The binder, an antibody Fv, covers a mostly β-strand surface of translation initiation factor IF-1 from Phytoplasma, where hydrophobic side chains lie among charged ones. All structures and binding outcomes here are computed, and none is measured.

Target: MDKSNIKDARVVGVFPNATFQLELLDNKKVIFARISGKIKVNNIRILLGDRVQVDSTKRIVYRYIDKNIDKK

Starting design: VH: EVQLQQSGPELVKPGASVKISCKASGYTFTDYPMHWVKQSHGKSLEWVGYTDNGGGYPGYNQKFKSKATLTLDNSSRTAYMELRSLTSEDSAVYYCVRQDVRDDSPVLHYWGQGTTLTVSS VL: DIKMTQSPSSMYASLGERVTITCKASQGIDNELSWFQQKPGKSPKTLIYRASNLIDGVPSRFSGSGSGQDYSLTISSLEYEDMGIYYCLQTDYRPFTFGAGTKLELK

Computed backbone of the complex, before any changes:
Amino acid sequence: MDKSNIKDARVVGVFPNATFQLELLDNKKVIFARISGKIKVNNIRILLGDRVQVDSTKRIVYRYIDKNIDKK
Amino acid sequence: EVQLQQSGPELVKPGASVKISCKASGYTFTDYPMHWVKQSHGKSLEWVGYTDNGGGYPGYNQKFKSKATLTLDNSSRTAYMELRSLTSEDSAVYYCVRQDVRDDSPVLHYWGQGTTLTVSS
Amino acid sequence: DIKMTQSPSSMYASLGERVTITCKASQGIDNELSWFQQKPGKSPKTLIYRASNLIDGVPSRFSGSGSGQDYSLTISSLEYEDMGIYYCLQTDYRPFTFGAGTKLELK
Repeated sequence: MDKSNIKDARVVGVFPNATFQLELLDNKKVIFARISGKIKVNNIRILLGDRVQVDSTKRIVYRYIDKNIDKK
Repeated sequence: EVQLQQSGPELVKPGASVKISCKASGYTFTDYPMHWVKQSHGKSLEWVGYTDNGGGYPGYNQKFKSKATLTLDNSSRTAYMELRSLTSEDSAVYYCVRQDVRDDSPVLHYWGQGTTLTVSS
Repeated sequence: DIKMTQSPSSMYASLGERVTITCKASQGIDNELSWFQQKPGKSPKTLIYRASNLIDGVPSRFSGSGSGQDYSLTISSLEYEDMGIYYCLQTDYRPFTFGAGTKLELK
């Protein structure tokens, strides 16, 4: 996967079946995305207002955490 | 049945603030974002912004960011738009519109009846 | 902001006539376009979402088409109750933006 196809986004809607409305940070595009297998397997919860990375297939692949949470 | 009941018409003086309400029924309020739309008499509609379906993360059209504050009260199933520092340019009909989600698309489908705001000196 | 250019701004048409209204976006919007009808004193009524999908209860004489930047609403055979103002809306990019409207009047 080309790294240039990964986009930063904010979660602006949470819907059934782990469906998320995102707003891309670079251009304000509104997309709907699902969590990736990696997010699901690692039990990472995606919440309203979270910053995330989404790939070109509209899958959330990373969740940013704030400075109050260990960034390991 | 989805219904959005907006507060009644407002006649206000320049410089005042107003808070328009939109009471929802017929669905789970926290499942769907609420949008606000301004219609100036005889002109195109303008998107003001929205509240997310949790109520914590409103998004604004930059044109309205200094004018409008969008909030929710989940216990009363009511969305609010506060407009401040009113001028005659704020005279309009304001709609709340519930976002639907269809085929991975945001769809502005369920409209309130509109609230007429008149700002006159 | 994406500019939505709607044409014509107004038109007259006869009952039974085929009517086409167009909407052009200033950039591609991936079919994230809705059409609304508004009658005097009433709220807008959503007719079509995602360029071509009819909202339940909207008469089948309404249809939408287009892709990229260019979209159309067609009324196959105009009826009296179809008079009003028609608007398009793009929802691909924030802020969401409307066309200026097309007023449809009986000839």

Binder residues carry H: (heavy chain) or L: (light chain), target residues have no prefix, and numbering is sequential along each chain. Each variant is compared with the reference, the best design so far.

## Variant 1

H:V101→F/L:D92→W adds two aromatics. H:V101, in CDR-H3, lies against F15 and F32, while L:D92, in CDR-L3, forms a salt bridge with K29 and a backbone hydrogen bond with V30. Per the model, the pair probably lowers affinity. No reliable pose emerges; crowding or the missing charge could be responsible.

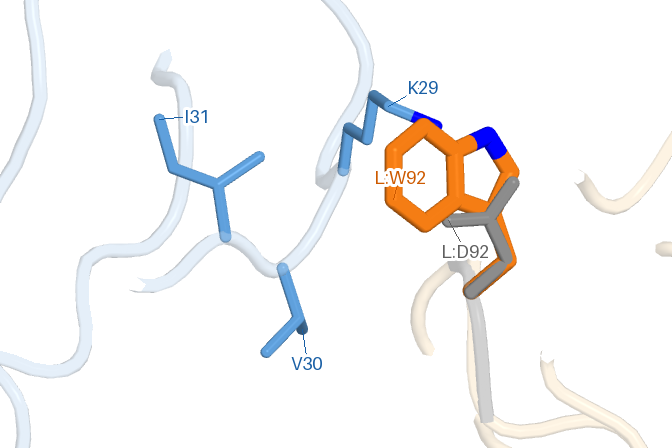
L:D92→W overlaid on the earlier pose near K29, V30 and I31, with the old side chain gray, the new one orange and the target blue. Here and below, any dashes link polar atoms that lie close in one sampled model; the discussion ignores those that don't recur across predictions.

## Variant 2

H:D31→N neutralizes a CDR-H1 residue that grazes F15. In the prediction, this appears to boost binding. The asparagine is just as peripheral, so the contacts do not explain the gain. This variant becomes the reference.

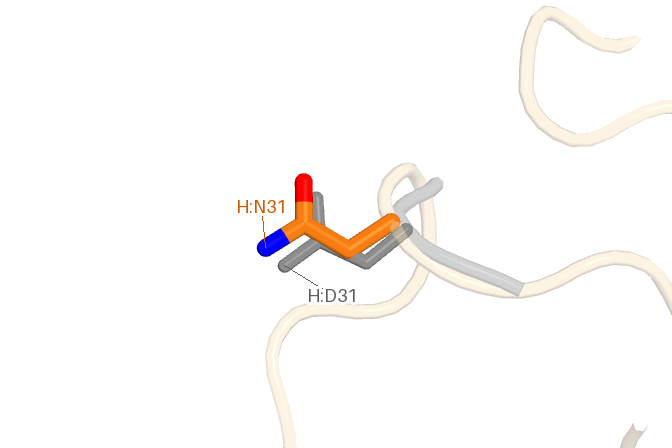
H:D31→N, with no target residue close enough to be drawn.

## Variant 3

L:D92→P/L:R94→M replaces the salt-bridge partners of K29 and E23; L:R94 also hydrogen-bonds to K28, backbone to backbone. The model estimates diminished binding. Proline rests on K29 and keeps the V30 bond, and methionine meets V30, but both salt bridges and the K28 bond disappear, and L:Y93 leaves N27. Nonpolar contact seems a poor exchange for these pairings.

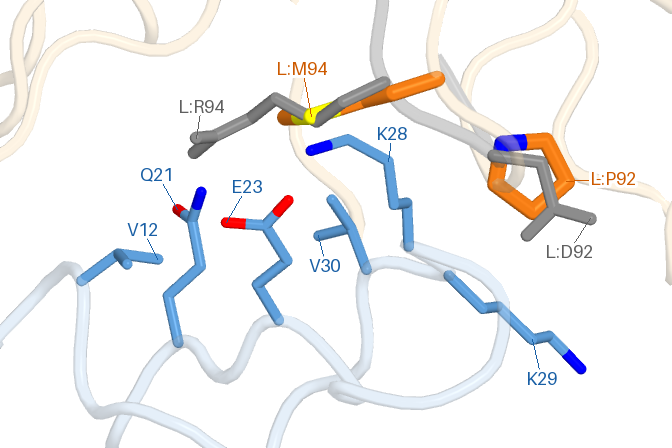
L:D92→P/L:R94→M with V12, Q21, E23, K28, K29 and V30.

## Variant 4

H:S105→P alters a CDR-H3 serine that only brushes F32. According to the prediction, this variant binds far worse than the reference. Its placement is uncertain. Proline may distort the loop that presents the neighboring H:D104 and H:P106 to F32.

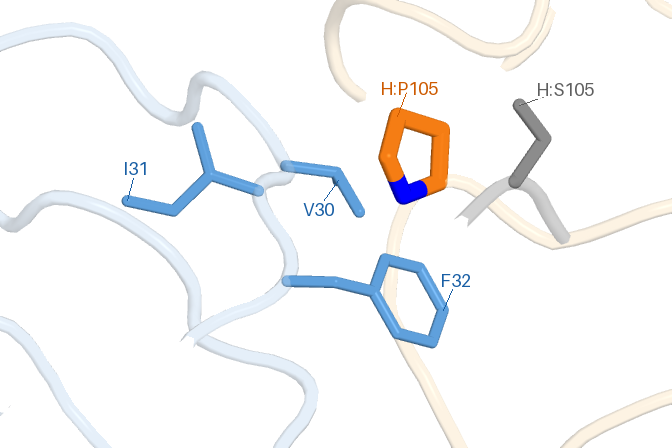
H:S105→P overlaid on the earlier pose near V30, I31 and F32.

## Variant 5

H:G54→Y/H:Y57→F changes CDR-H2, where the glycine skims L48 and the tyrosine rests on L48 and G49. The modelled result is severely impaired binding. With no dependable pose, added bulk at H:54 and the missing hydroxyl at H:57 both remain possible causes.

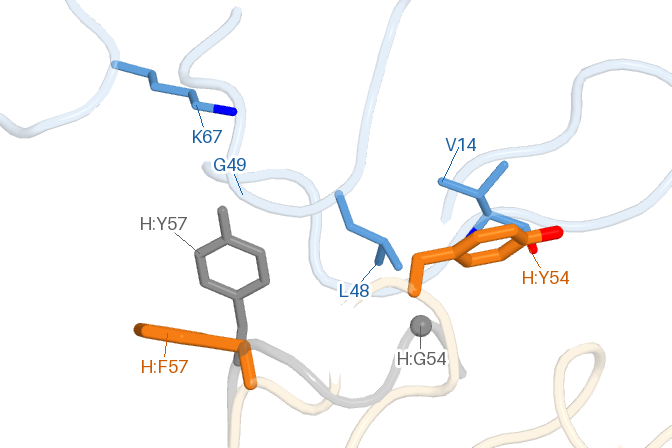
H:G54→Y/H:Y57→F overlaid on the earlier pose near V14, L48, G49 and K67.

## Variant 6

L:D92→N turns the acid paired with K29 into an amide. With this replacement, predicted binding drops sharply. The complex has no trustworthy arrangement. Asparagine keeps nearly the same shape, so the negative charge is probably what matters, consistent with variants 1 and 3.

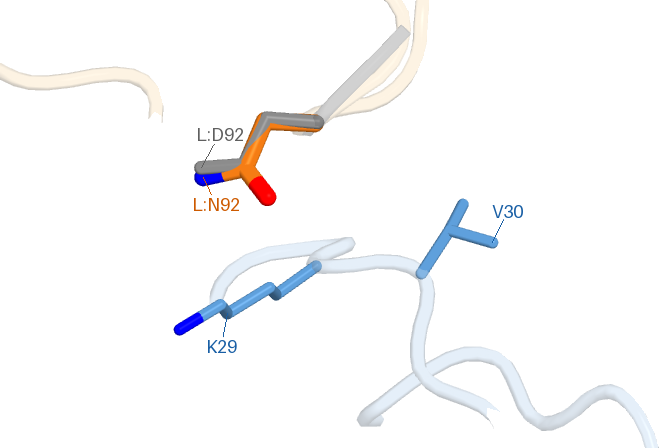
L:D92→N with K29 and V30.

## Variant 7

L:T91→E/L:D92→R puts an acid at a position in slight contact with V30, and a base opposite K29. Per the model, affinity probably falls a long way. No convincing pose is found. Arginine could repel K29, and an acid next door apparently does not compensate and may itself do harm.

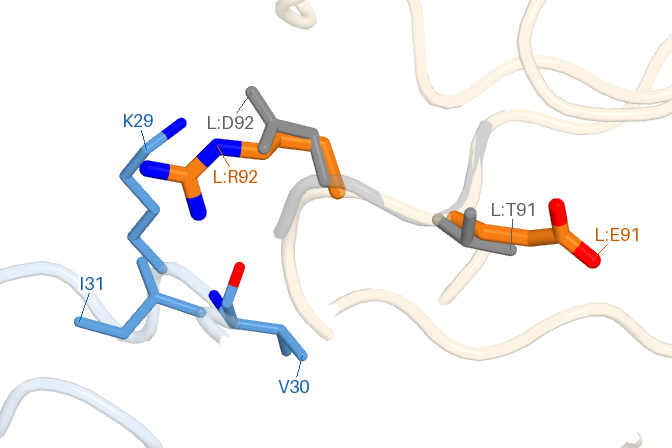
L:T91→E/L:D92→R overlaid on the earlier pose near K29, V30 and I31.

## Variant 8

L:Y93→L removes the CDR-L3 ring that lies against N27 and K29. In the prediction, this appears to compromise binding badly. The binder has no settled position. A broad aromatic face may cover the lysine's aliphatic stem and N27 in a way that branched leucine cannot.

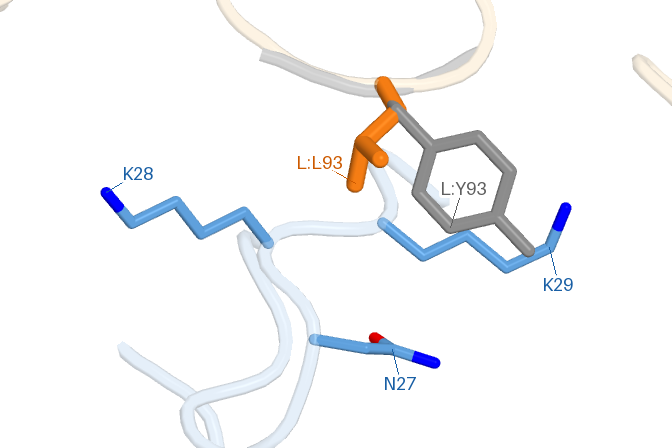
L:Y93→L overlaid on the earlier pose near N27, K28 and K29.

## Variant 9

L:D92→G/L:Y93→L replaces both the acid and the ring that meet K29. The model estimates greatly diminished binding. The pose is again unresolved. Leucine alone already carries a large penalty, so glycine's share is unknown, though it offers no rescue.

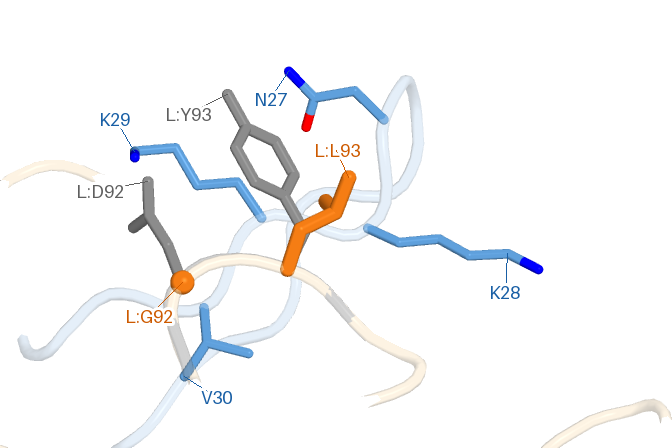
L:D92→G/L:Y93→L overlaid on the earlier pose near N27, K28, K29 and V30.

## Variant 10

H:P106→V/L:E32→Q changes a CDR-H3 proline against F32 and a CDR-L1 glutamate with no consistent target contact. According to the prediction, this variant binds better than the reference. Valine keeps the F32 contact, glutamine stays off the target, and L:R94 gains contact with V30. The loops may settle more favorably, but neither replacement can be credited separately. Both carry forward.

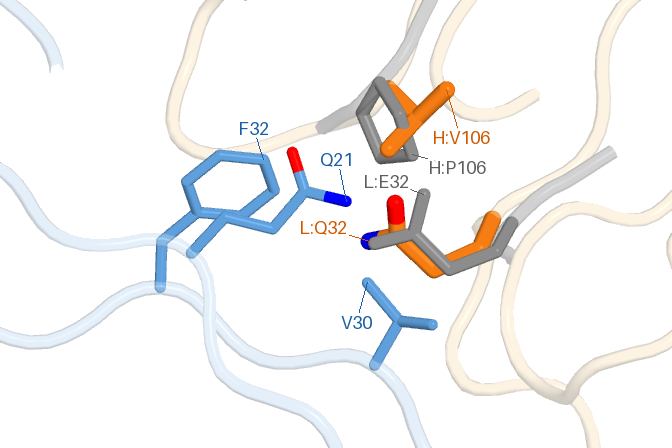
H:P106→V/L:E32→Q with Q21, V30 and F32.

## Variant 11

H:S105→R puts a long cation in place of the serine at the edge of F32. The modelled result is heavily impaired binding. The arginine comes close to K58, suggesting repulsion. Since proline also fares poorly, this position may additionally need a small side chain that leaves the backbone free.

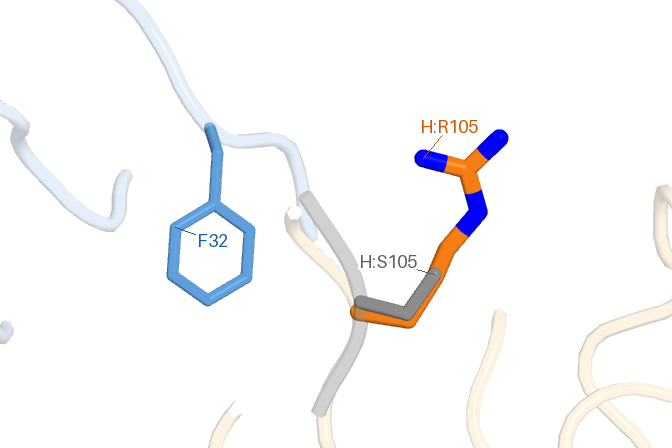
H:S105→R with F32.

## Variant 12

H:Y50→R/H:D104→N replaces a tyrosine that grazes V12 and an aspartate that lies on F32 and pairs with R34. With these replacements, predicted binding falls steeply. Arginine contacts V12 and forms a salt bridge with E23, but asparagine keeps only F32, and H:Y57 loses L48. The new ion pair apparently cannot offset what is lost.

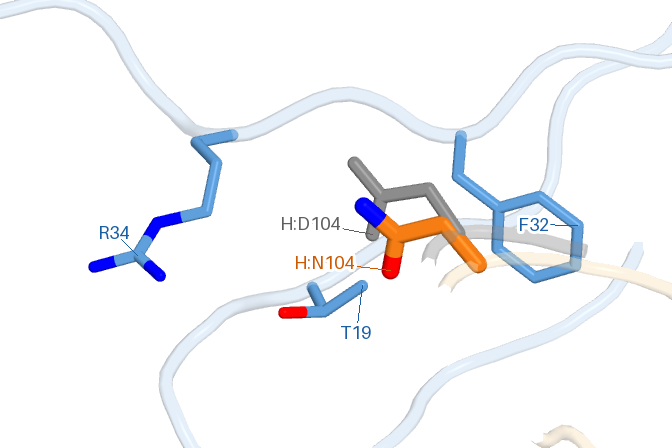
H:D104→N with T19, F32 and R34.

## Variant 13

H:D104→Y/L:Y93→V replaces the acid facing R34 and the ring over N27 and K29. Per the model, the pair probably lowers affinity a great deal. No credible pose results. Either loss could suffice, and both echo earlier variants.

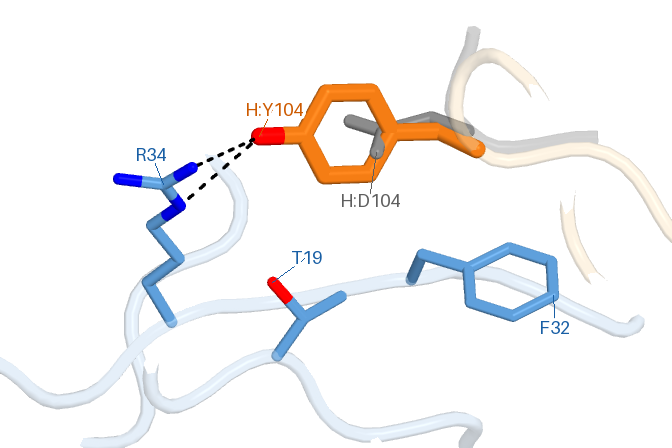
H:D104→Y with T19, F32 and R34.

## Variant 14

H:D52→Y/H:S105→I enlarges a CDR-H2 residue against L48 and the serine beside F32. In the prediction, binding appears strongly compromised. The docking is uncertain. Crowding is plausible at either site, and fits the earlier results at H:105.

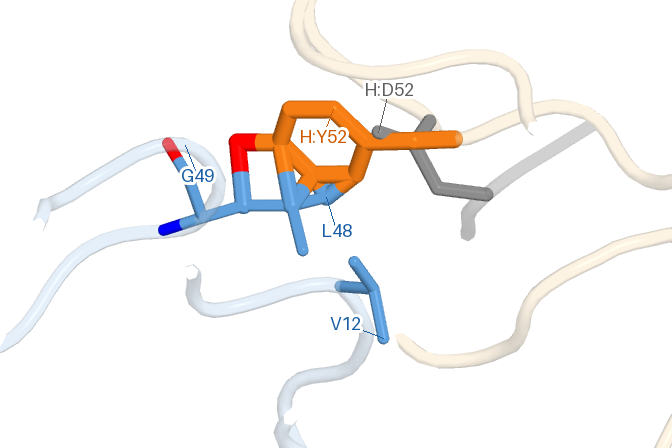
H:D52→Y with V12, L48 and G49.

## Variant 15

H:Y57→R/L:F96→L removes two rings, one on L48 and G49, the other on V30. The model estimates weaker binding. Arginine hydrogen-bonds to the L48 backbone, while leucine has no lasting target contact. The new bond probably does not repay the lost packing, so the reference stands.

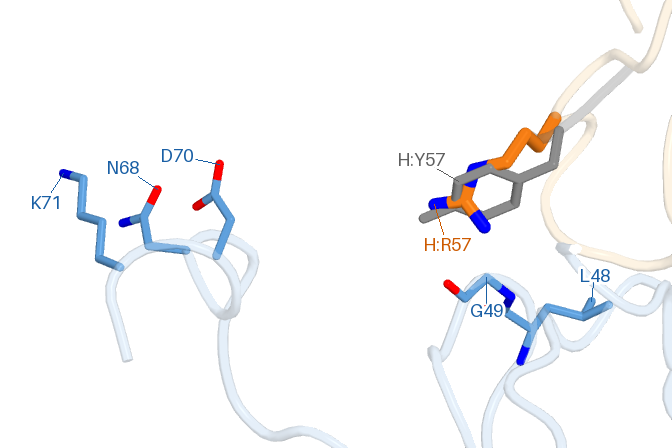
H:Y57→R with L48, G49, N68, D70 and K71.

## Variant 16

H:D52→N/H:P58→T changes the aspartate against L48 and a CDR-H2 proline with no regular target contact. According to the prediction, this variant binds better than the reference. Asparagine keeps L48 and hydrogen-bonds to the V12 backbone, while threonine stays clear of the target. H:Y57 shifts from L48 and G49 to V12, and L:R94 leaves V30 and nears the like-charged K28. An amide can donate a hydrogen bond where a carboxylate cannot, which may explain the gain, although threonine could also reshape the loop. Both carry forward.

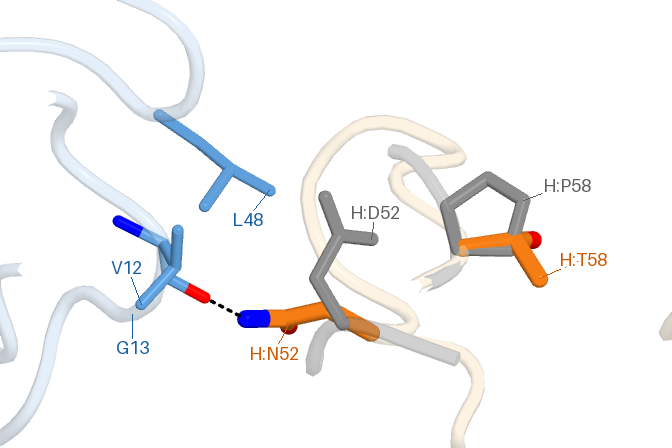
H:D52→N/H:P58→T with V12, G13 and L48.

## Variant 17

H:V101→T/H:D104→S puts hydroxyls in place of the valine on F15 and F32 and the aspartate paired with R34. The modelled result is markedly impaired binding. Both residues keep their aromatic neighbors, but the salt bridge is gone. That loss, or added polarity against the rings, is the likely cost.

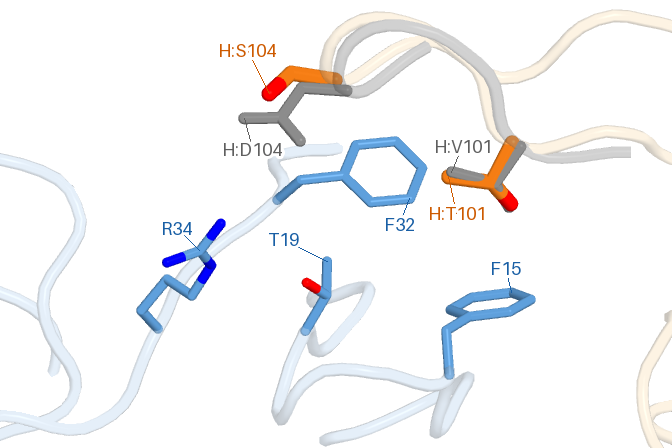
H:V101→T/H:D104→S with F15, T19, F32 and R34.

## The resulting design

The best design is variant 16, which carries H:D31→N/H:D52→N/H:P58→T/H:P106→V/L:E32→Q. It is predicted to bind far better than the start, with moderate confidence in its interface.

Final design: VH: EVQLQQSGPELVKPGASVKISCKASGYTFTNYPMHWVKQSHGKSLEWVGYTNNGGGYTGYNQKFKSKATLTLDNSSRTAYMELRSLTSEDSAVYYCVRQDVRDDSVVLHYWGQGTTLTVSS VL: DIKMTQSPSSMYASLGERVTITCKASQGIDNQLSWFQQKPGKSPKTLIYRASNLIDGVPSRFSGSGSGQDYSLTISSLEYEDMGIYYCLQTDYRPFTFGAGTKLELK

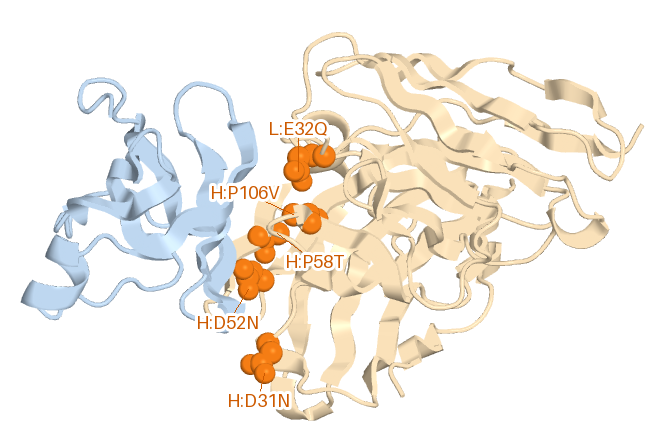
The whole final complex, with the target pale blue, the binder pale orange and the side chains that differ from the start as orange spheres.

The predictions favor acids facing the target's basic residues. The evidence is clearest for L:D92 at K29. H:D104 at R34 follows the same pattern, though it is only ever replaced alongside another residue. In the final model, L:D30 also pairs with K29, L:R94 pairs with E23, and CDR-L3 makes backbone bonds to K28 and V30.

Around F15 and F32, the favored design uses compact nonpolar side chains at H:P33, H:V101 and H:V106, with H:Q99 hydrogen-bonding to nearby Q21. It keeps aromatics at L:Y93 over N27 and K29 and, on less direct evidence, at L:F96 on V30 and H:Y57 on R10 and V12. An amide at H:52 suits the V12 backbone.

The predictions argue against removing the acids at L:92 and H:104, making L:93 aliphatic, or putting proline or a large side chain at H:105. The modelled gains come instead from modest changes, each including an acid-to-amide replacement at a position with no salt bridge to the target.